The target was the ribosomal processing cysteine protease Prp from Bacillales, with this sequence: MVTVTVKRNERNGIEEITISGHAHAGKHGSDIVCAAVSAVSLGTINSADLLLGSNPNVQFAEREGGYIHWKVGDCPDPLISEKQQLLAESLVISLFMIAETNGKYVSIQDPKWQGGV

The starting binder was this nanobody: QVQLVESGGGLVQAGGSLRLSCAASRYDPPAQHRAWFRRAPGKEREFVAAINLADDKPYYADSVKGRFTISRDHAKNTVSLQMNSLRPEDTAVYYCAISYLARPSTPAENYHYWGQGTRVTVSA

In silico complex, binder last:
């Protein structure tokens, strides 16, 4: 199972997104789900770097397999900070869409999400 | 998980040539760059060459430009480093590495997974 954890601050801004684990659903389902999660996650992290010039604080850990830890930046410029949040929220929404059709393989843990989960 | 296996290291006389190879298991998530770094005794790792996996465009450290060529075999998922006109200062352990960042990068901290290395010794 792929587990997505969203940590938010007291103003409900996204601080961290952690994506870990593997889909253990057998050959036909696991590669597609992992590929989809990886594509939206890396695409968003790279978009934050290329479009905003923000230095992405991202870690990949080989010890536990599929691991992405993105600390969404704390930028003093409020316009850049707002755009970083938009990209992070877009990623969370994309991951929810993948989880809705792949609930055996993806779990989203975002207890402070305001969109009804 | 990704596994990177370097091969082709050895002993060669100055002015000679050597070809390094880096085989990868499948990428999950997909890597954006594959690179060679090297570490000489008593020195820090330094960038040698990289190839962008989306468009096969290479880039090189100034110290090896014109002498080394990085290339990719799509069928075998391997990247090779052809090293010509070798010098004693090219003596090092050579490491294959991958980056998940789309931006071209030469600092080692922007590379996220590393092979075990292969030793190259260039005798005078």
């Amino acid at each position: 199972m792929v587990t997505v954890t969203v940590k938010r601050n007291e103003r409900n801004g996204i601080e961290e997104i952690t994506i870990s684990g593997h889909a253990h659903a057998g050959k036909h389902g696991s590669d597609i789900v992992c590929a989809a999660v990886s594509a939206v996650s890396l695409g968003t992290i790279n978009s934050a770097d290329l479009l905003l010039g923000s230095n992405p604080n991202v870690q990949f850990a080989e010890r536990e397999g599929g691991y992405i830890h993105w600390k969404v930046g704390d930028c003093p410029d409020p316009l850049i900070s707002e755009k970083q949040q938009l990209l992070a929220e877009s990623l969370v929404i994309s991951l929810f869409m993948i989880a809705e059709t792949n609930g055996k393989y993806v779990s989203i843990q975002d207890p402070k999400w305001q969109g009804g989960v | 998980q990704v596994q990177l296996v370097e091969s082709g290291g050895g002993l060669v006389q100055a002015g000679g040539s050597l070809r390094l190879s880096c085989a990868a298991s499948r990428y999950d998530p997909p890597a954006q760059h594959r690179a060679w770094f090297r570490r000489a005794p008593g020195k820090e790792r330094e960038f040698v060459a990289a190839i962008n996996l989306a468009d096969d465009k290479p880039y090189y450290a100034d110290s090896v430009k014109g002498r080394f060529t990085i290339s990719r075999d799509h069928a075998k998922n391997t990247v090779s480093l052809q090293m010509n006109s070798l010098r004693p200062e090219d003596t090092a352990v050579y490491y294959c590495a991958i980056s998940y960042l789309a931006r071209p990068s030469t600092p080692a901290e922007n590379y996220h997974y590393w092979g075990q290395g292969t030793r190259v010794t260039v005798s005078a």

Every structure and outcome here was computed, and none was confirmed by experiment.

The first variant swapped the binder's Arg103 to Met, and predicted binding weakened relative to the starting design. In the CDR3 loop, the arginine had made a salt bridge with the target's Asp49, hydrogen-bonded to that residue's backbone and rested against Leu50. With methionine, the binder could not be placed reliably, so the missing positive charge was only a likely explanation. The starting design remained the running best.

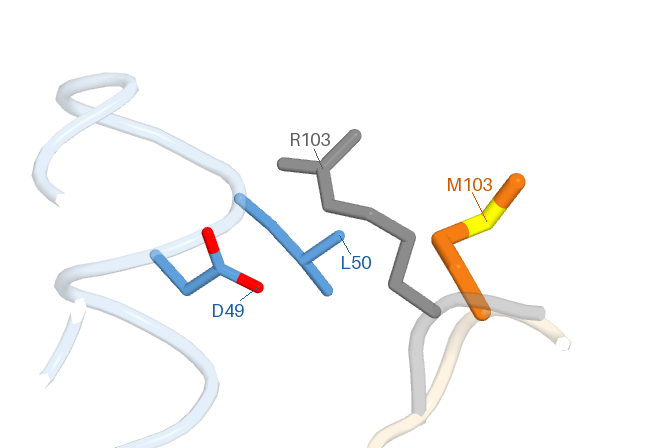
Arg103 to Met, laid onto the earlier pose, with the old side chain gray, the new one orange and target Asp49 and Leu50 blue. Throughout, dashed lines are the polar contacts of just the one model drawn; a bond that most other predictions lack is treated as absent in the text.

The next variant combined Tyr100 to Glu with Arg103 to Asn and, modelled with the target, seemed a weaker binder. Tyr100, also in CDR3, had lain against the target's Leu42 and Phe60 while its backbone hydrogen-bonded to Asn46. No dependable pose emerged. Either putting an acid on that hydrophobic patch or removing the arginine's charge could have been responsible.

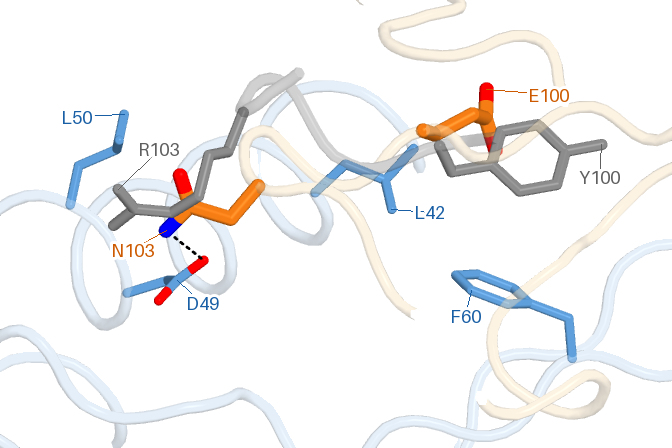
Tyr100 to Glu and Arg103 to Asn, with target Leu42, Asp49, Leu50 and Phe60.

When Leu101 to Ile and Ala102 to Ser were introduced together, the computed verdict was impaired binding. Leu101 had touched the target's Pro56, and Ala102 had sat against the target's Asn46, bonding to it through the backbone. Modest as the swaps looked, the pose was again uncertain, which left no new contacts to explain the result.

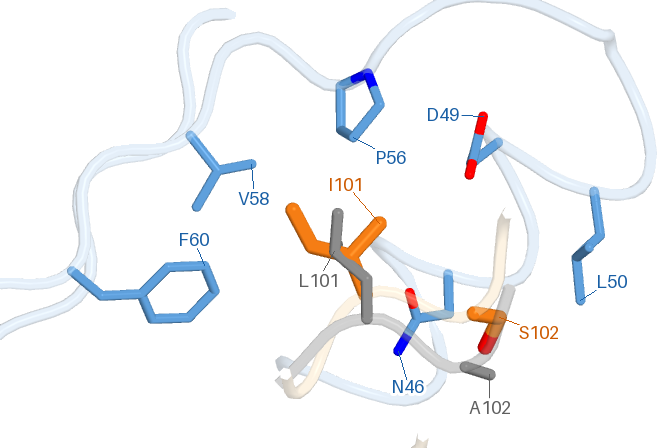
Leu101 to Ile and Ala102 to Ser, with target residues including Asn46, Leu50 and Pro56.

The Pro30 to Phe variant was predicted to engage the target far more strongly than the running best did. In CDR1, the proline had only grazed the target's Leu42, whereas phenylalanine lay across Ala35, Ser38, Ala39 and Leu42. The small side chains on that helix probably left room for a broad, flat ring.

The pose shifted as well. The binder's framework Arg45 gained a salt bridge with the target's Glu62, and its His112 met the target's Ala61 through packing and a hydrogen bond. Meanwhile the binder's Pro29, Ala102 and Tyr113 eased away from the target's Leu42, Asn46 and Glu62, respectively. This variant became the running best.

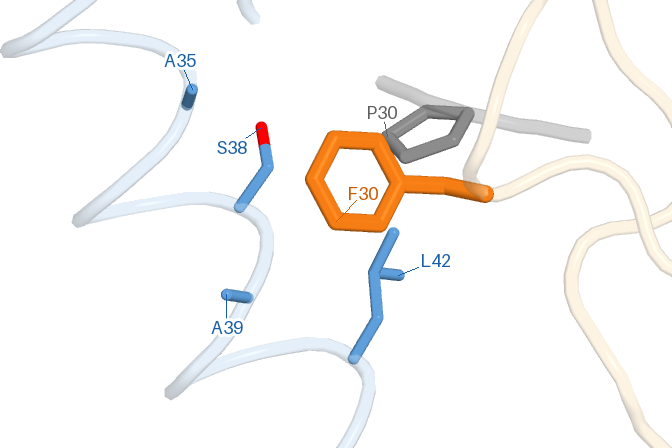
Pro30 to Phe, with target Ala35, Ser38, Ala39 and Leu42.

With Glu109 to Ser and His112 to Ala, both in CDR3, predicted binding improved. Glu109 had merely brushed the target strand from Val58 to Phe60, while Ser109 made a backbone-to-backbone hydrogen bond with Phe60. Ala112 stayed against Phe60 but gave up the histidine's packing on the target's Ala61 and its bonds to the backbones of Ala61 and Glu64. Less bulk may have let the loop settle along the strand, though this variant could not separate the swaps. Both were carried forward.

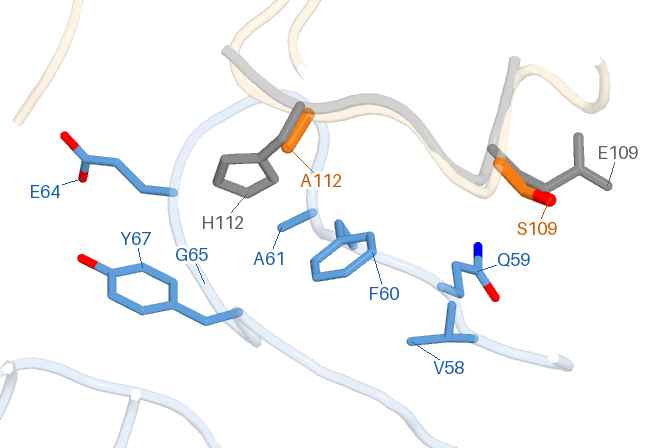
Glu109 to Ser and His112 to Ala, with target residues including Gln59, Phe60, Ala61 and Glu64.

The Ser109 to Met variant, modelled in the complex, seemed no different as a binder. The backbone bond to the target's Phe60 disappeared, and the methionine leaned on neighbouring Gln59 instead. Perhaps one contact offset the other, or perhaps neither mattered much. The running best kept its serine.

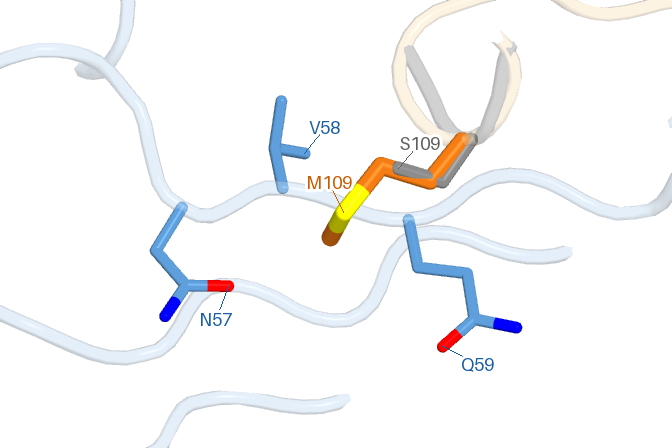
Ser109 to Met, with target Asn57, Val58 and Gln59.

For Phe30 to Tyr together with Asn110 to Met, the predicted verdict was poorer binding, and neither was kept. Tyrosine still covered the target's Ser38, Ala39 and Leu42, but traded packing on Ala35 for a hydrogen bond to its backbone. Position 110, in CDR3, only skimmed the target with either residue. A polar hydroxyl may have suited this largely nonpolar patch less well, although the methionine could not be cleared.

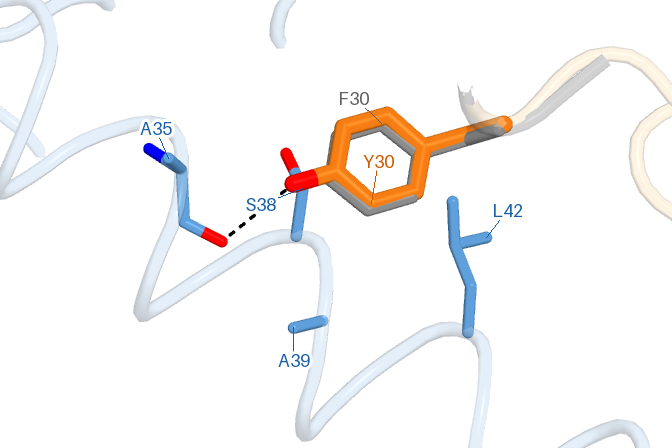
Phe30 to Tyr, with target Ala35, Ser38, Ala39 and Leu42.

The variant carrying Ala102 to Tyr and Asn110 to Met was expected to engage the target about as strongly as the running best did. Like the alanine, Tyr102 bonded through its backbone to the target's Asn46 and touched Leu50, so the larger ring found no new partner. Met110 again hardly reached the target. Its apparent tolerance here cast more suspicion on Tyr30 in the previous variant. Neither swap was retained.

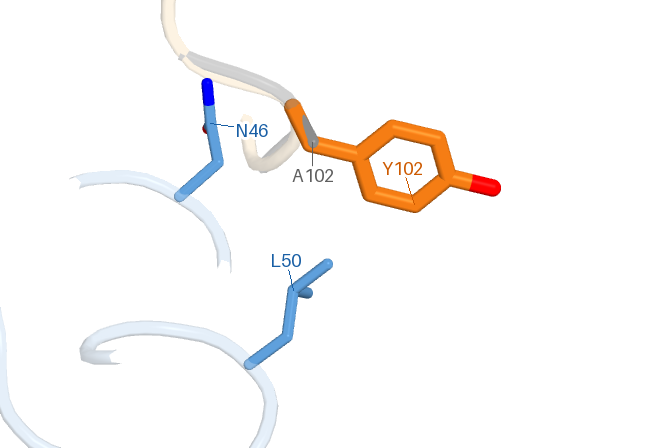
Ala102 to Tyr, with target Asn46 and Leu50.

Pro107 to Ser, paired with Ser109 to Glu, left predicted binding essentially unchanged. Position 107 in CDR3 had no lasting contact before or after. Glu109 preserved the backbone bond with the target's Phe60, and the binder's Asn110 gained a hydrogen bond to the backbone of the target's Val58. The bond with Phe60 evidently did not require serine, and the running best stood.

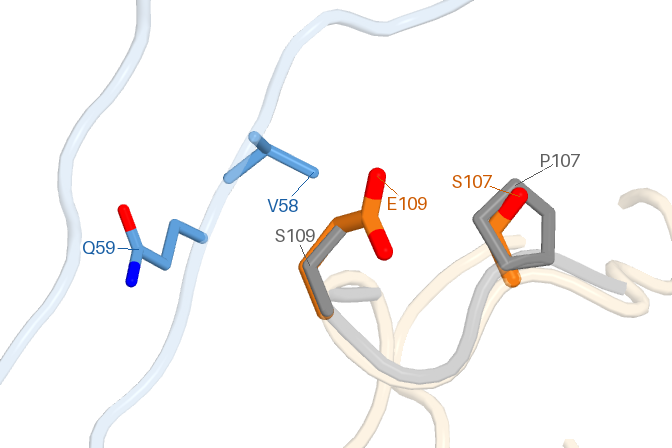
Pro107 to Ser and Ser109 to Glu, with target Val58 and Gln59.

Modelled with the target, the variant with Tyr100 to Trp and Ser109 to Met appeared to bind much as before. Tryptophan reproduced the tyrosine's packing on the target's Leu42 and Phe60 and its backbone bond to Asn46, suggesting that either aromatic ring could serve. This time Met109 kept the backbone bond with Phe60, which the binder's Leu101 now also touched. These swaps were set aside.

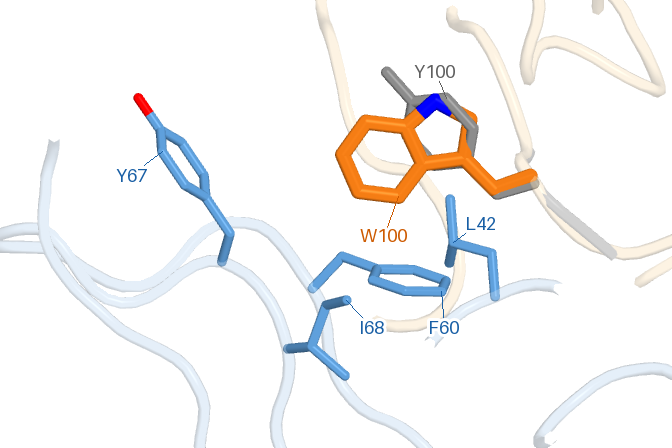
Tyr100 to Trp, with target Leu42, Phe60, Tyr67 and Ile68.

Once Leu101 to Trp and Arg103 to His went in, the computed verdict was a loss in binding. Tryptophan kept the leucine's contacts with the target's Pro56 and Val58 and added Leu42 and Ile45. Histidine hydrogen-bonded to the target's Asp49, but lacked the arginine's salt bridge and its packing on Asp49 and Leu50. The binder's Arg45 also lost its bridge to the target's Glu62. The extra hydrophobic contact apparently did not repay the lost charge pairing, and the variant was dropped.

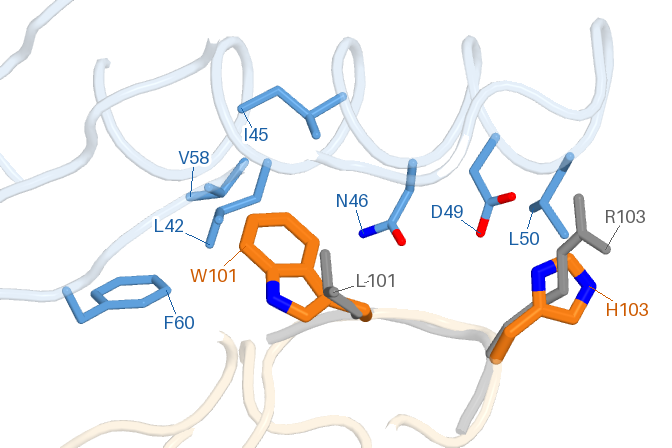
Leu101 to Trp and Arg103 to His, with target residues including Leu42, Ile45, Asp49, Leu50 and Val58.

The variant with Ala102 to Leu and Tyr113 to Arg was predicted to hold the target more strongly than the running best did. Leu102 retained the backbone bond to the target's Asn46 and pressed against both Asn46 and Leu50. At the end of CDR3, Arg113 made only glancing contact, as the tyrosine had, now extending to the target's Glu64, Gly65 and Gly66. Closer packing on the helix, a positive charge near an acidic loop, or both may have helped. Both swaps entered the running best.

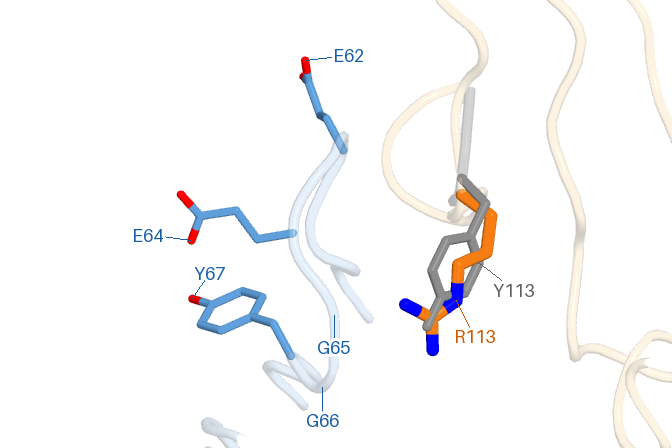
Tyr113 to Arg, with target Glu62, Glu64, Gly65, Gly66 and Tyr67.

After Leu101 to Phe and Ser109 to Lys, predicted binding was about level with the running best. Phenylalanine exchanged the target's Pro56 and Val58 for Ile45, Asp49 and Phe60, while Lys109 lost the backbone bond and scarcely met the strand. Position 101 seemed able to place a hydrophobic side chain in more than one way. Neither swap was adopted.

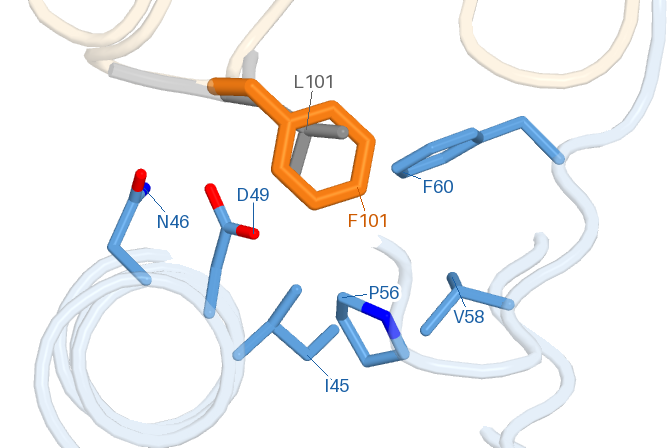
Leu101 to Phe, with target residues including Ile45, Asp49, Pro56, Val58 and Phe60.

The Ala112 to Arg variant looked like a weaker binder in the modelled complex. Arginine still touched the target's Phe60, but packing was lost elsewhere: the binder's Tyr100, Leu101 and Arg103 came away from the target's Phe60, Val58 and Leu50, respectively. A long, charged side chain here probably disturbed the seating of CDR3, and the alanine stayed.

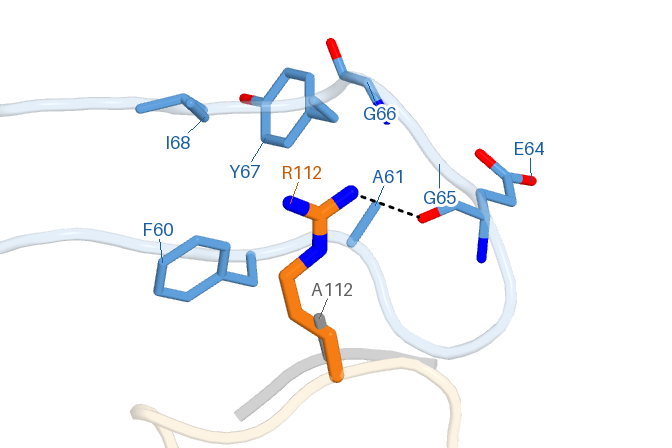
Ala112 to Arg, with target residues including Phe60, Ala61, Glu64 and Tyr67.

With Leu102 to Pro and Arg113 to Tyr introduced, the predicted verdict was severe impairment. Proline still touched the target's Leu50 but lost both the packing and the backbone bond with Asn46. Tyr113 rested on the target's Glu64 and Gly65, while the binder's Phe30, Leu101 and Arg103 lost their packing on Ala35, Val58 and Leu50, respectively. Proline has no backbone amide hydrogen to donate and restricts a loop's shape, making it a plausible cause, though it was not tested alone. Both swaps were discarded.

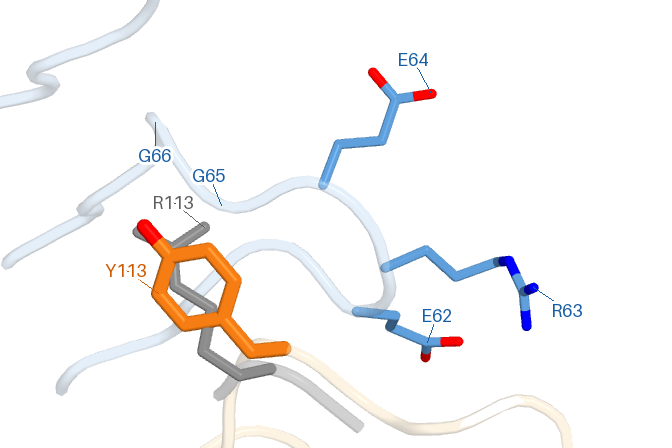
Arg113 to Tyr, with target Glu62, Arg63, Glu64, Gly65 and Gly66.

The Arg103 to Phe variant was computed to engage the target less strongly than the running best did. The ring maintained contact with the target's Leu50 but could not form the salt bridge with Asp49. The binder's Arg113 gained a backbone bond with the target's Glu62, while Ser109 lost its own with Phe60. As methionine had suggested, hydrophobic character alone seemed insufficient at position 103, and arginine remained.

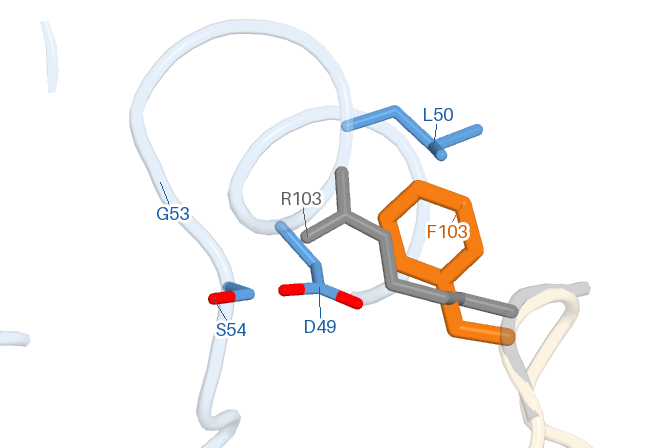
Arg103 to Phe, with target Asp49, Leu50, Gly53 and Ser54.

Phe30 to Tyr, combined with Tyr100 to Asn, lowered predicted binding relative to the running best. Tyr30 again replaced packing on the target's Ala35 with a hydrogen bond. Asn100 held on to the target's Leu42 and Asn46 but no longer reached Phe60, and the binder's Leu101 slipped off the target's Val58. Each swap gave up nonpolar contact, so either could have contributed, and neither was kept.

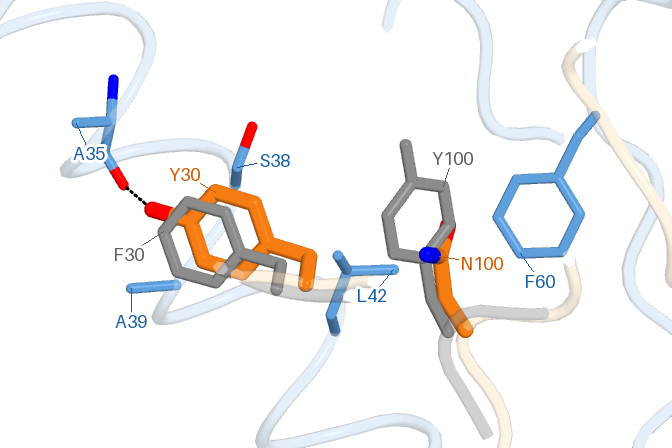
Phe30 to Tyr and Tyr100 to Asn, with target Ala35, Ser38, Ala39, Leu42 and Phe60.

The Ser109 to Glu variant, modelled with the target, seemed neither stronger nor weaker, and the running best was retained. The backbone bond with the target's Phe60 survived, although the binder's Leu101 lost its packing on the target's Val58. Since restoring the original glutamate cost nothing evident, the earlier gain from changing positions 109 and 112 together probably owed more to Ala112.

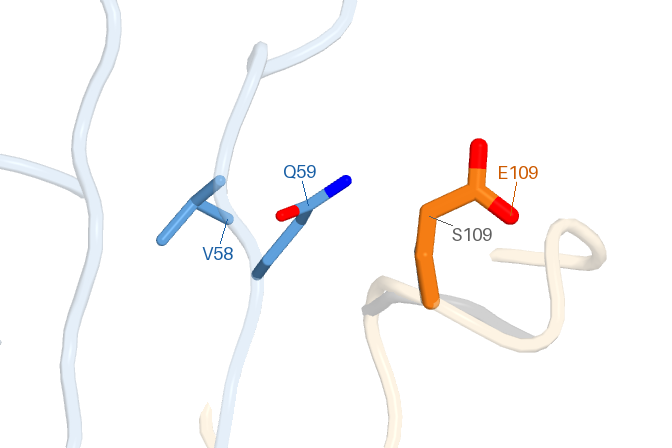
Ser109 to Glu, with target Val58 and Gln59.

The best design overall carried Pro30 to Phe, Ala102 to Leu, Glu109 to Ser, His112 to Ala and Tyr113 to Arg. It was predicted to bind far better than the start, with a confidently modelled interface.

Its sequence was: QVQLVESGGGLVQAGGSLRLSCAASRYDPFAQHRAWFRRAPGKEREFVAAINLADDKPYYADSVKGRFTISRDHAKNTVSLQMNSLRPEDTAVYYCAISYLLRPSTPASNYARWGQGTRVTVSA

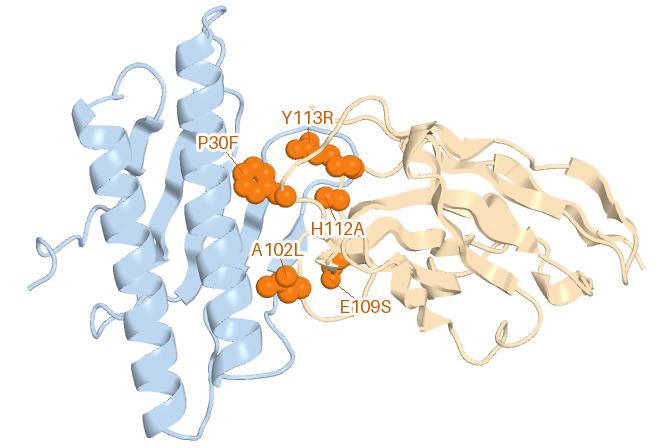
The final complex, with the target pale blue, the binder pale orange and the side chains that differ from the start as orange spheres.

Taken together, the predictions favored a binder that covered the target's nonpolar patches and paired with its nearby acids. At binder position 30, they favored phenylalanine lying across the target helix from Ala35 to Leu42. In CDR3 they favored tyrosine or tryptophan at 100, against the target's Leu42 and Phe60, followed by a hydrophobic residue such as leucine or phenylalanine at 101. Position 102 did best with a backbone free to bond to the target's Asn46, with leucine adding packing, and 103 with arginine facing the target's Asp49. Small alanine suited 112, beside the target's Phe60.

Binder position 109 tolerated varied side chains, and the separate value of Arg113 stayed unresolved. The framework also took part, although it was never varied: Arg45 and Trp114 met the target's Glu62, and Gln116 hydrogen-bonded to the target's Arg63. The predictions argued against replacing Arg103 or putting a bulky residue at 112. On the less direct evidence of paired swaps, they also disfavored proline at 102, tyrosine at 30, and acidic or small polar side chains at 100.